Engineer: The target is protein GrpE from Bacteroidales.

Target sequence: MKQEKDDKNTAQEQVINQETPQNEQNTQECVSDNQDIDQEIAHQEQISQLTEKCAELTDKNLRLMAEFDNYRRRTLKEKSDIIKNAGENIFKDMLPLVDDFERALTSIQPTPENASLREGVEIIYNKFINFLGQNGVKAIDTENKVFDVEFHEAITTIPAPEESMKGKIIDCTTKGYTLNEKVIRFAKVVVGE

Starting binder sequence: GDEYKEKIIKLLLDMIEDLIKFIEKYKKKAKEGGSTKSKQLAIDILSKLVSSVRKLVKKIRNS

Structure prediction before any mutation:
Amino acid sequence: MKQEKDDKNTAQEQVINQETPQNEQNTQECVSDNQDIDQEIAHQEQISQLTEKCAELTDKNLRLMAEFDNYRRRTLKEKSDIIKNAGENIFKDMLPLVDDFERALTSIQPTPENASLREGVEIIYNKFINFLGQNGVKAIDTENKVFDVEFHEAITTIPAPEESMKGKIIDCTTKGYTLNEKVIRFAKVVVGE
Amino acid sequence: GDEYKEKIIKLLLDMIEDLIKFIEKYKKKAKEGGSTKSKQLAIDILSKLVSSVRKLVKKIRNS
Repeated sequence: MKQEKDDKNTAQEQVINQETPQNEQNTQECVSDNQDIDQEIAHQEQISQLTEKCAELTDKNLRLMAEFDNYRRRTLKEKSDIIKNAGENIFKDMLPLVDDFERALTSIQPTPENASLREGVEIIYNKFINFLGQNGVKAIDTENKVFDVEFHEAITTIPAPEESMKGKIIDCTTKGYTLNEKVIRFAKVVVGE
Repeated sequence: GDEYKEKIIKLLLDMIEDLIKFIEKYKKKAKEGGSTKSKQLAIDILSKLVSSVRKLVKKIRNS
């Protein structure tokens, strides 16, 4: 006899071996035997209901654990993005200072009189660039590069001096920068046409 | 956060100190060799650079 009631049918159909009592109990046991059978049926139904409820709770528990993991992962990402954005604004504000250092270095005439001063400013500039680099701030490369809207902003186009320079960056007027691979300032460039 | 902000402010204040030292050293050397337009222009450029760094410090402190 197969156990065909694995899912929700188990209780009502017999499993099947009803063992009749083989005892010598006579008149009293007829009443007692009927009560024992009814109690067994009630226990079988309770076991079936509890088993189904355990399965439901187990499934609910697994779903809640998955939902909690999804929520936790999303929350950690949101916190990381908030920290990133706060530092991003500070680094954006530092970029005009980089421009000012570079302008100072090009504006100080390269005379013997100015050599030691220019060298001192260059040392400080290099420390500043190194600090930015250690924090993930990198200049966007424009030398021998094809114009790319993800990194560059074309301020104008000019006739390419060579056929090979069409669609390429001819000059960079303002350096662009990335912070951890995210563009925080586009490079402003002149593109060949 | 606030710890990162203070680290950047310290860097910028150290840059100001270093720039001022270079300006003072250069002014002393320029005084010995006589003043030229080129020397004065270089001093003016560096003084503007110090001002730019100070402005950035104020901006970061107020953000």

Structures and outcomes alike are computed: each effect comes from the interface score of a structure prediction model, and no experiment has confirmed any of them.

The first step makes two replacements in the binder, I8L on helix 1 and I45V on helix 2. What do they do?

Analyst: I8L + I45V is predicted to impair binding, so the parent sequence stays as it is. In the parent, the binder's I8 rests against the target's I90, M94 and F131, while its I45 sits against A104, S107 and I108. Both replacements keep a greasy side chain and change only its shape or size. The model gives no trustworthy placement for the new pair, so contacts cannot explain the drop, and the two changes cannot be separated.

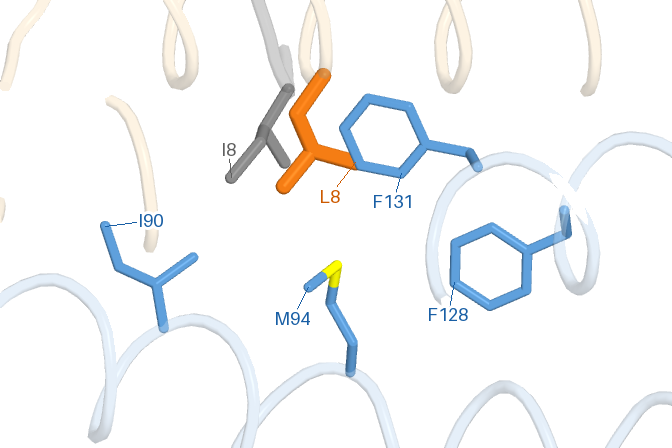
Close-up of I8L near the target's I90, M94, F128 and F131, with the old side chain in gray, the new one in orange and target residues in blue. The close-ups each come from a single predicted structure, whose polar contacts are dashed; only those that persist from model to model count as bonds in the text.

Engineer: From the same parent sequence, take L11F on helix 1 with K39L near the start of helix 2. What happens?

Analyst: The modelled interaction gets much stronger, and the parent sequence now carries F11 and L39. L11 touches the target's F128 and F131; F11 keeps both and adds K127. A larger, aromatic side chain probably suits this phenylalanine-rich patch. At position 39, the lysine's packing on the target's E113 shrinks to slight contact with E113 and N114. Elsewhere, the binder's Y26 exchanges its hydrogen bond to N114 for ones to S116 and the backbone of L117. The two replacements arrive together, so the credit stays shared.

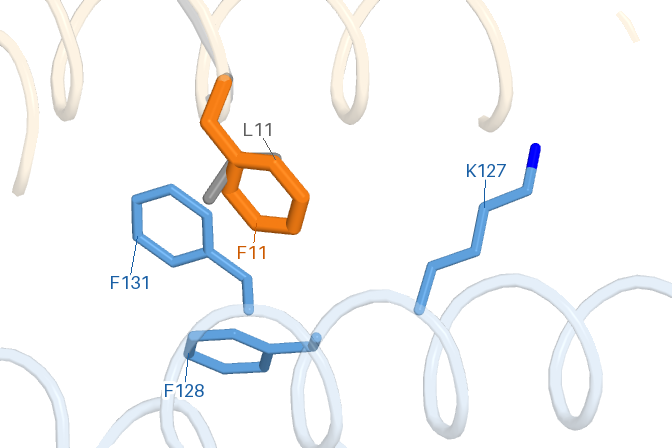
Close-up of L11F beside the target's K127, F128 and F131.

Engineer: Now two helix 2 positions change at once, I45F + V53L. Does added bulk fit there?

Analyst: Not according to the model: the modelled interface deteriorates sharply, and the parent sequence is kept. Before the step, I45 packs against the target's A104, S107 and I108, and V53 against L97. Both new side chains are larger, so crowding is a possible cause. It remains a guess, because the predicted pose is too uncertain to show where either side chain goes.

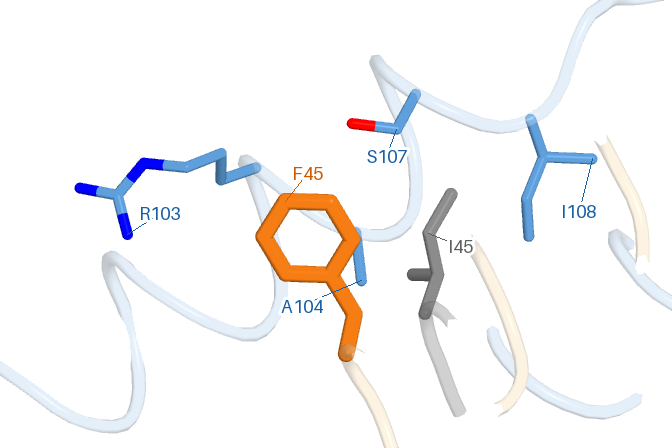
Close-up of I45F near the target's R103, A104, S107 and I108.

Engineer: Next is D18A on helix 1 with L49F on helix 2. How does that pair fare?

Analyst: It is computed to be unfavorable, by a plain margin, and both replacements are dropped. D18 forms a salt bridge with the target's K127 and lies against I124; A18 keeps only the I124 contact. L49 touches D100, F101 and A104, whereas F49 gives up A104 and reaches L97. The binder's S52 also loses its hydrogen bond to D100, and S38 its hydrogen bond to Q109. Losing a charge pair may well contribute, but the step doesn't show how much of the drop belongs to either change.

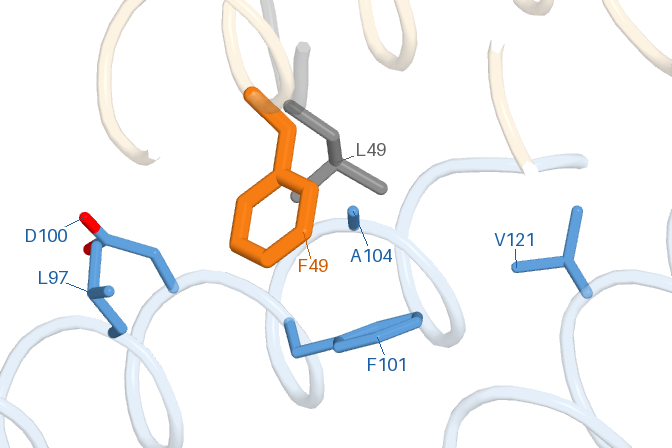
Close-up of L49F near the target's L97, D100, F101, A104 and V121.

Engineer: What about polar side chains in greasy spots? This step joins L19T on helix 1 with I45E on helix 2.

Analyst: By the model, this version is far less likely to bind, and the parent sequence stands. L19 packs on the target's I124, which the shorter, more polar T19 hardly reaches. E45 gains a salt bridge with the target's R103 and still meets A104, but the contacts with S107 and I108 disappear. One new charge pair apparently does not make up for the lost packing, though the blame can't be divided between the two positions.

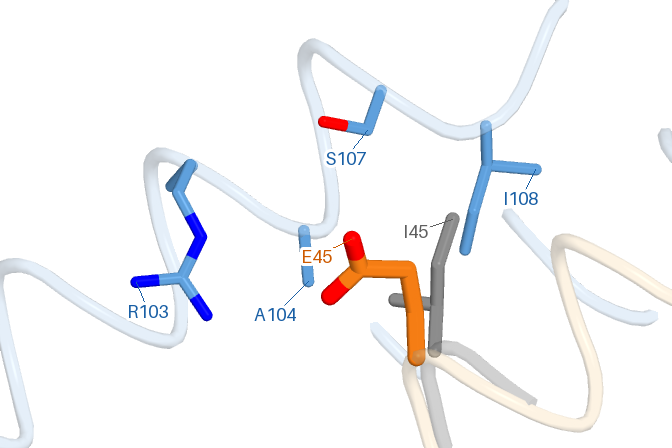
Close-up of I45E near the target's R103, A104, S107 and I108.

Engineer: Two neighboring parts of helix 2 come next, S38T + A42I. One is a small polar swap, the other adds a larger greasy side chain.

Analyst: The pair is predicted to impair binding, and neither replacement is kept. S38 hydrogen-bonds to the target's Q109 and N114; T38 has only slight contact with N114. A42 lies against I108, while I42 leans on L117 instead. The binder's Y26 also loses its contacts with S116. The lost hydrogen bonds fit a weaker result, but A42I changes the packing at the same time, so the cause stays open.

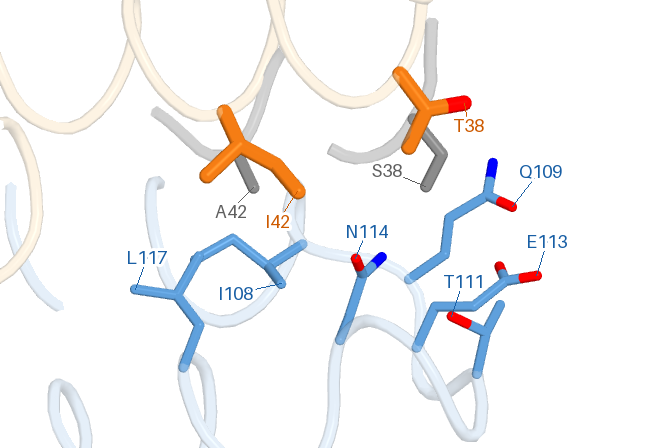
Close-up of S38T and A42I near the target's I108, Q109, T111, E113, N114 and L117.

Engineer: Then Y4L, near the start of helix 1, is paired with I43V on helix 2. What does the model say?

Analyst: The modelled interface improves, and the parent sequence takes on L4 and V43. Y4 has little to do with the target beyond a slight touch on N135. L4 packs on the target's F91, a greasy side chain meeting another, which probably helps. Position 43 has no steady target contact before or after. The visible gain therefore lies at position 4, although I43V is never tested apart from it.

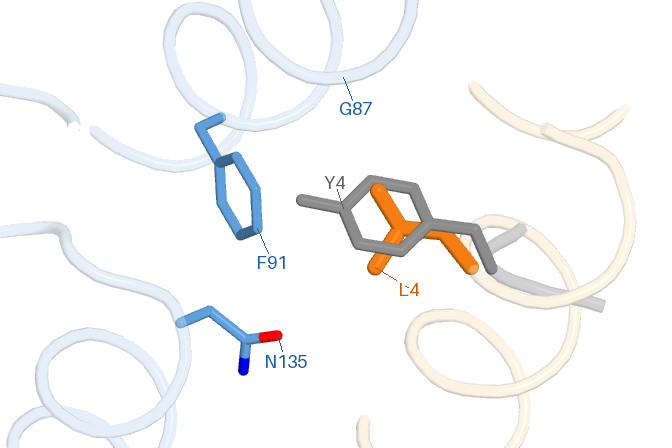
Close-up of Y4L near the target's G87, F91 and N135.

Engineer: With that parent sequence, try S38L + L49D, both on helix 2. How does it come out?

Analyst: The modelled interaction gets much weaker, so the parent sequence is unchanged. D49 keeps contact with the target's F101 but loses A104 and sits close to D100. Two negative charges side by side should repel, a likely part of the penalty. L38 packs on N114 and gives up the serine's hydrogen bonds to Q109 and N114. Both positions lose something, so the damage can't be pinned on one.

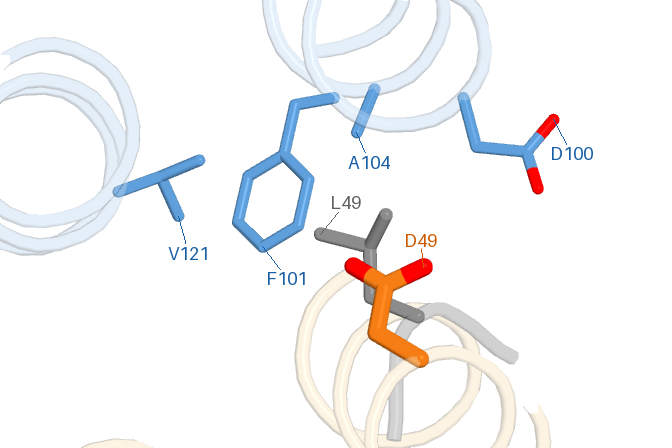
Close-up of L49D near the target's D100, F101, A104 and V121.

Engineer: Position 8 comes back, this time as I8V, together with F22L further along helix 1. Is trimming both side chains tolerated?

Analyst: More than tolerated: the pair is predicted to improve binding, and V8 and L22 join the parent sequence. V8 still packs on the target's I90, M94 and F131, losing only F91. F22 lies against G120 and I124; L22 keeps G120 and trades I124 for V121. Contacts are exchanged or slightly reduced, so they don't explain the gain. The smaller side chains may simply fit better, but the step doesn't say which one matters.

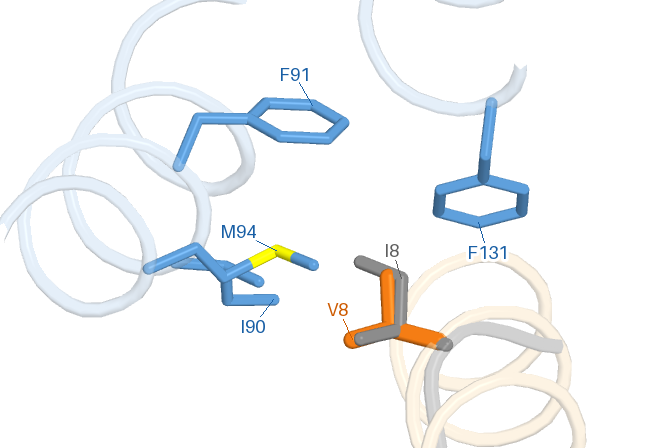
Close-up of I8V near the target's I90, F91, M94 and F131.

Engineer: Now K5V on helix 1 with L56P on helix 2. Proline usually disturbs a helix, so what is the effect here?

Analyst: The computed result is essentially level with the parent sequence, which is kept. Position 5 only brushes the target's I90 either way. L56 packs on D93, M94 and L97, while P56 has only slight contact with D93 and L97. New contacts appear elsewhere, from the binder's L12 to M94 and from S52 to D100, and they may offset the loss.

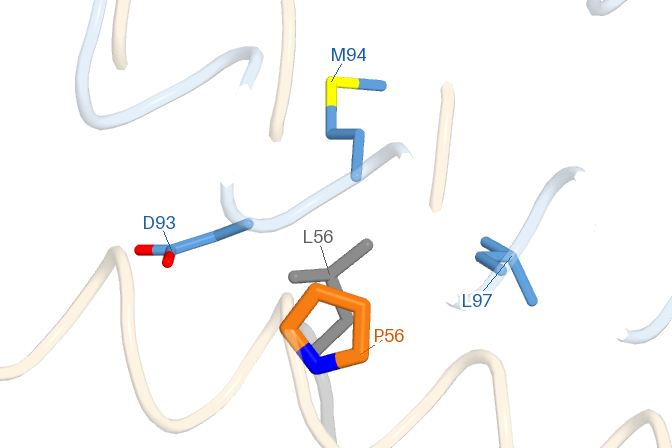
Close-up of L56P near the target's D93, M94 and L97.

Engineer: Helix 1 alone changes in this step, with D2K + Y26G. How much does the tyrosine matter?

Analyst: Little, by this prediction: the modelled interaction neither gains nor loses appreciably, and the parent sequence remains. Y26 hydrogen-bonds to the target's S116 and packs on S116 and L117; G26, with no side chain, barely meets L117. The binder's K29 picks up contacts with E113, including a hydrogen bond to its backbone, which may compensate. Position 2 has no steady target contact in either form.

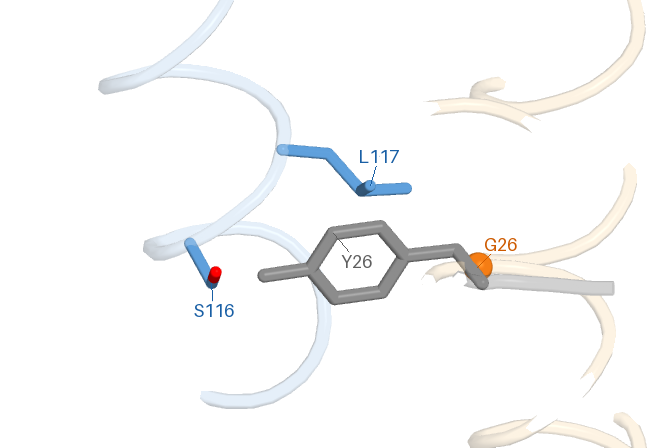
Close-up of Y26G near the target's S116 and L117.

Engineer: Next, K7E reverses a charge on helix 1, and T36S trims a side chain in the loop between the helices. What changes?

Analyst: Almost nothing in the computed outcome, so neither replacement is adopted. K7 packs on the target's F131 and hydrogen-bonds to N135; E7 keeps the packing and loses the hydrogen bond. S36 retains the threonine's hydrogen bond to E113 but not its packing. That hydrogen bond to N135 is probably worth little here.

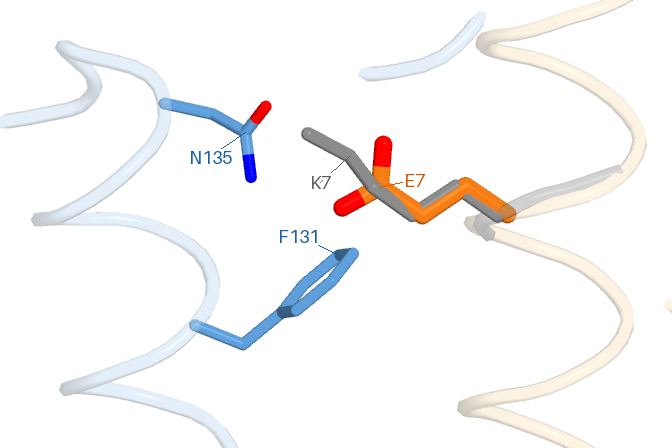
Close-up of K7E near the target's F131 and N135.

Engineer: S38T returns, now beside L39F on helix 2. Does it behave as before?

Analyst: Not quite: this pair is predicted to bind about as well as the parent sequence, which stays in place. T38 again loses the serine's hydrogen bonds to the target's Q109 and N114, keeping slight contact with N114. L39 only skims E113, N114 and L117, and F39 has no steady contact at all. S38T was in a weaker pair with A42I, so its own effect may be small, with the partner or the changed parent sequence accounting for the difference.

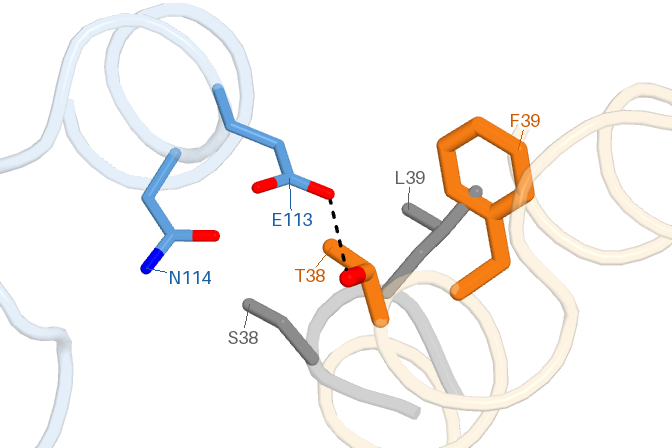
Close-up of S38T and L39F near the target's E113 and N114, with the old binder laid onto the new pose.

Engineer: Position 26 gets a charged side chain in E24R + Y26E, both on helix 1. Does it matter?

Analyst: The model sees no real difference, and the parent sequence is retained. E26 keeps the tyrosine's hydrogen bond to the target's S116 and its packing on L117, but not the packing on S116. Position 24 has no steady target contact before or after. S38 loses its hydrogen bonds to Q109 and N114, while K29 gains one to the backbone of E113. Together with Y26G, this suggests position 26 is permissive.

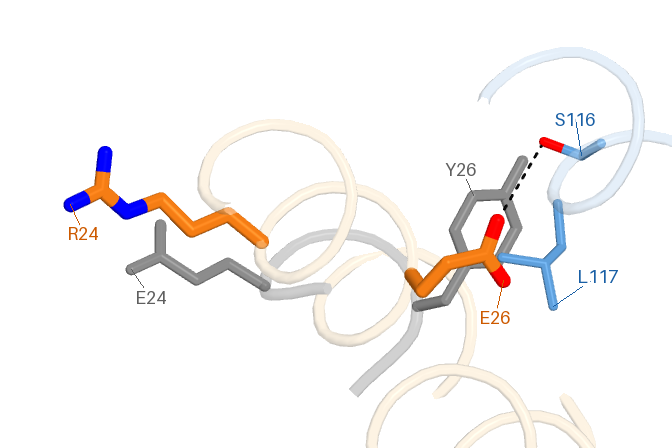
Close-up of Y26E and E24R near the target's S116 and L117.

Engineer: And M15W on helix 1 with S38H on helix 2?

Analyst: This pair is computed to be strongly unfavorable, and the parent sequence is not replaced. W15 keeps the target's F101 and F128, and even adds packing on I124 and a hydrogen bond to its backbone. H38 packs on Q109 and T111 but loses the serine's hydrogen bonds. On helix 2, A42 loses L117, I45 loses I108 and S52 loses its hydrogen bond to D100. The bulky tryptophan may disturb how both helices sit, but S38H could contribute too.

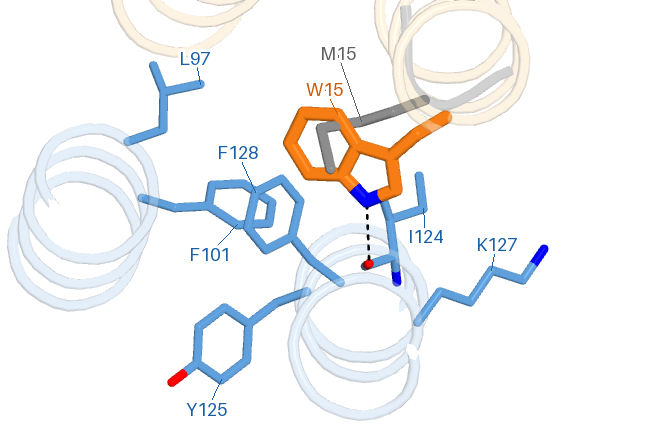
Close-up of M15W near the target's L97, F101, I124, Y125, K127 and F128.

Engineer: Which sequence stands as the best, and what does this target want from a binder?

Analyst: The best is the parent sequence formed when I8V + F22L was accepted. It differs from the start by Y4L, I8V, L11F, F22L, K39L and I43V, and its modelled interaction is far stronger than the starting design's.

Best binder sequence: GDELKEKVIKFLLDMIEDLIKLIEKYKKKAKEGGSTKSLQLAVDILSKLVSSVRKLVKKIRNS

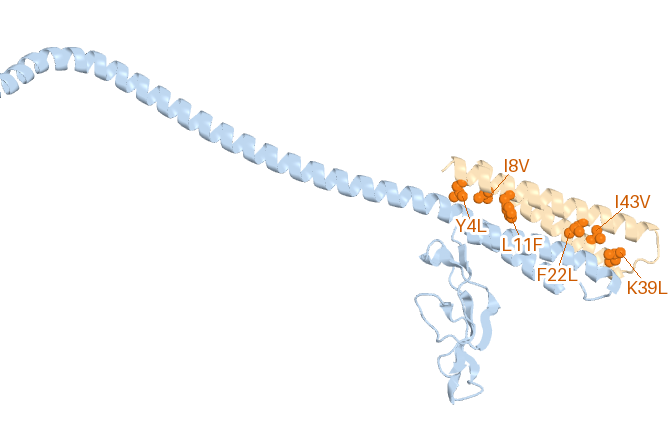
The whole final complex, with the target in pale blue, the binder in pale orange and the side chains that differ from the start as orange spheres.

The predictions favor two helices that present a greasy face to the target. On helix 1, that means leucine at 4 near F91, valine at 8 against I90, M94 and F131, phenylalanine at 11 against F128 and F131, methionine at 15, and leucine at 19 and 22. On helix 2, isoleucine at 45 and leucine at 49 look most worth keeping: every pair that altered either one scored worse, whether the new side chain was larger, smaller or charged, though a partner always changed too.

Charge should complement the target. An aspartate at 18 can pair with K127, and K59 with D93, while an acid at 49 faces D100 and is best avoided. Serine at 38 offers hydrogen bonds to Q109 and N114; threonine gave mixed results there, and leucine and histidine appeared only in much weaker pairs. Positions 7, 26, 36 and 39 seem more forgiving, and even L56P left the prediction level. Extra bulk at 15, 42 or 53 is a risk on this evidence, but each was tested only alongside another replacement, so single changes would be the clearest next check.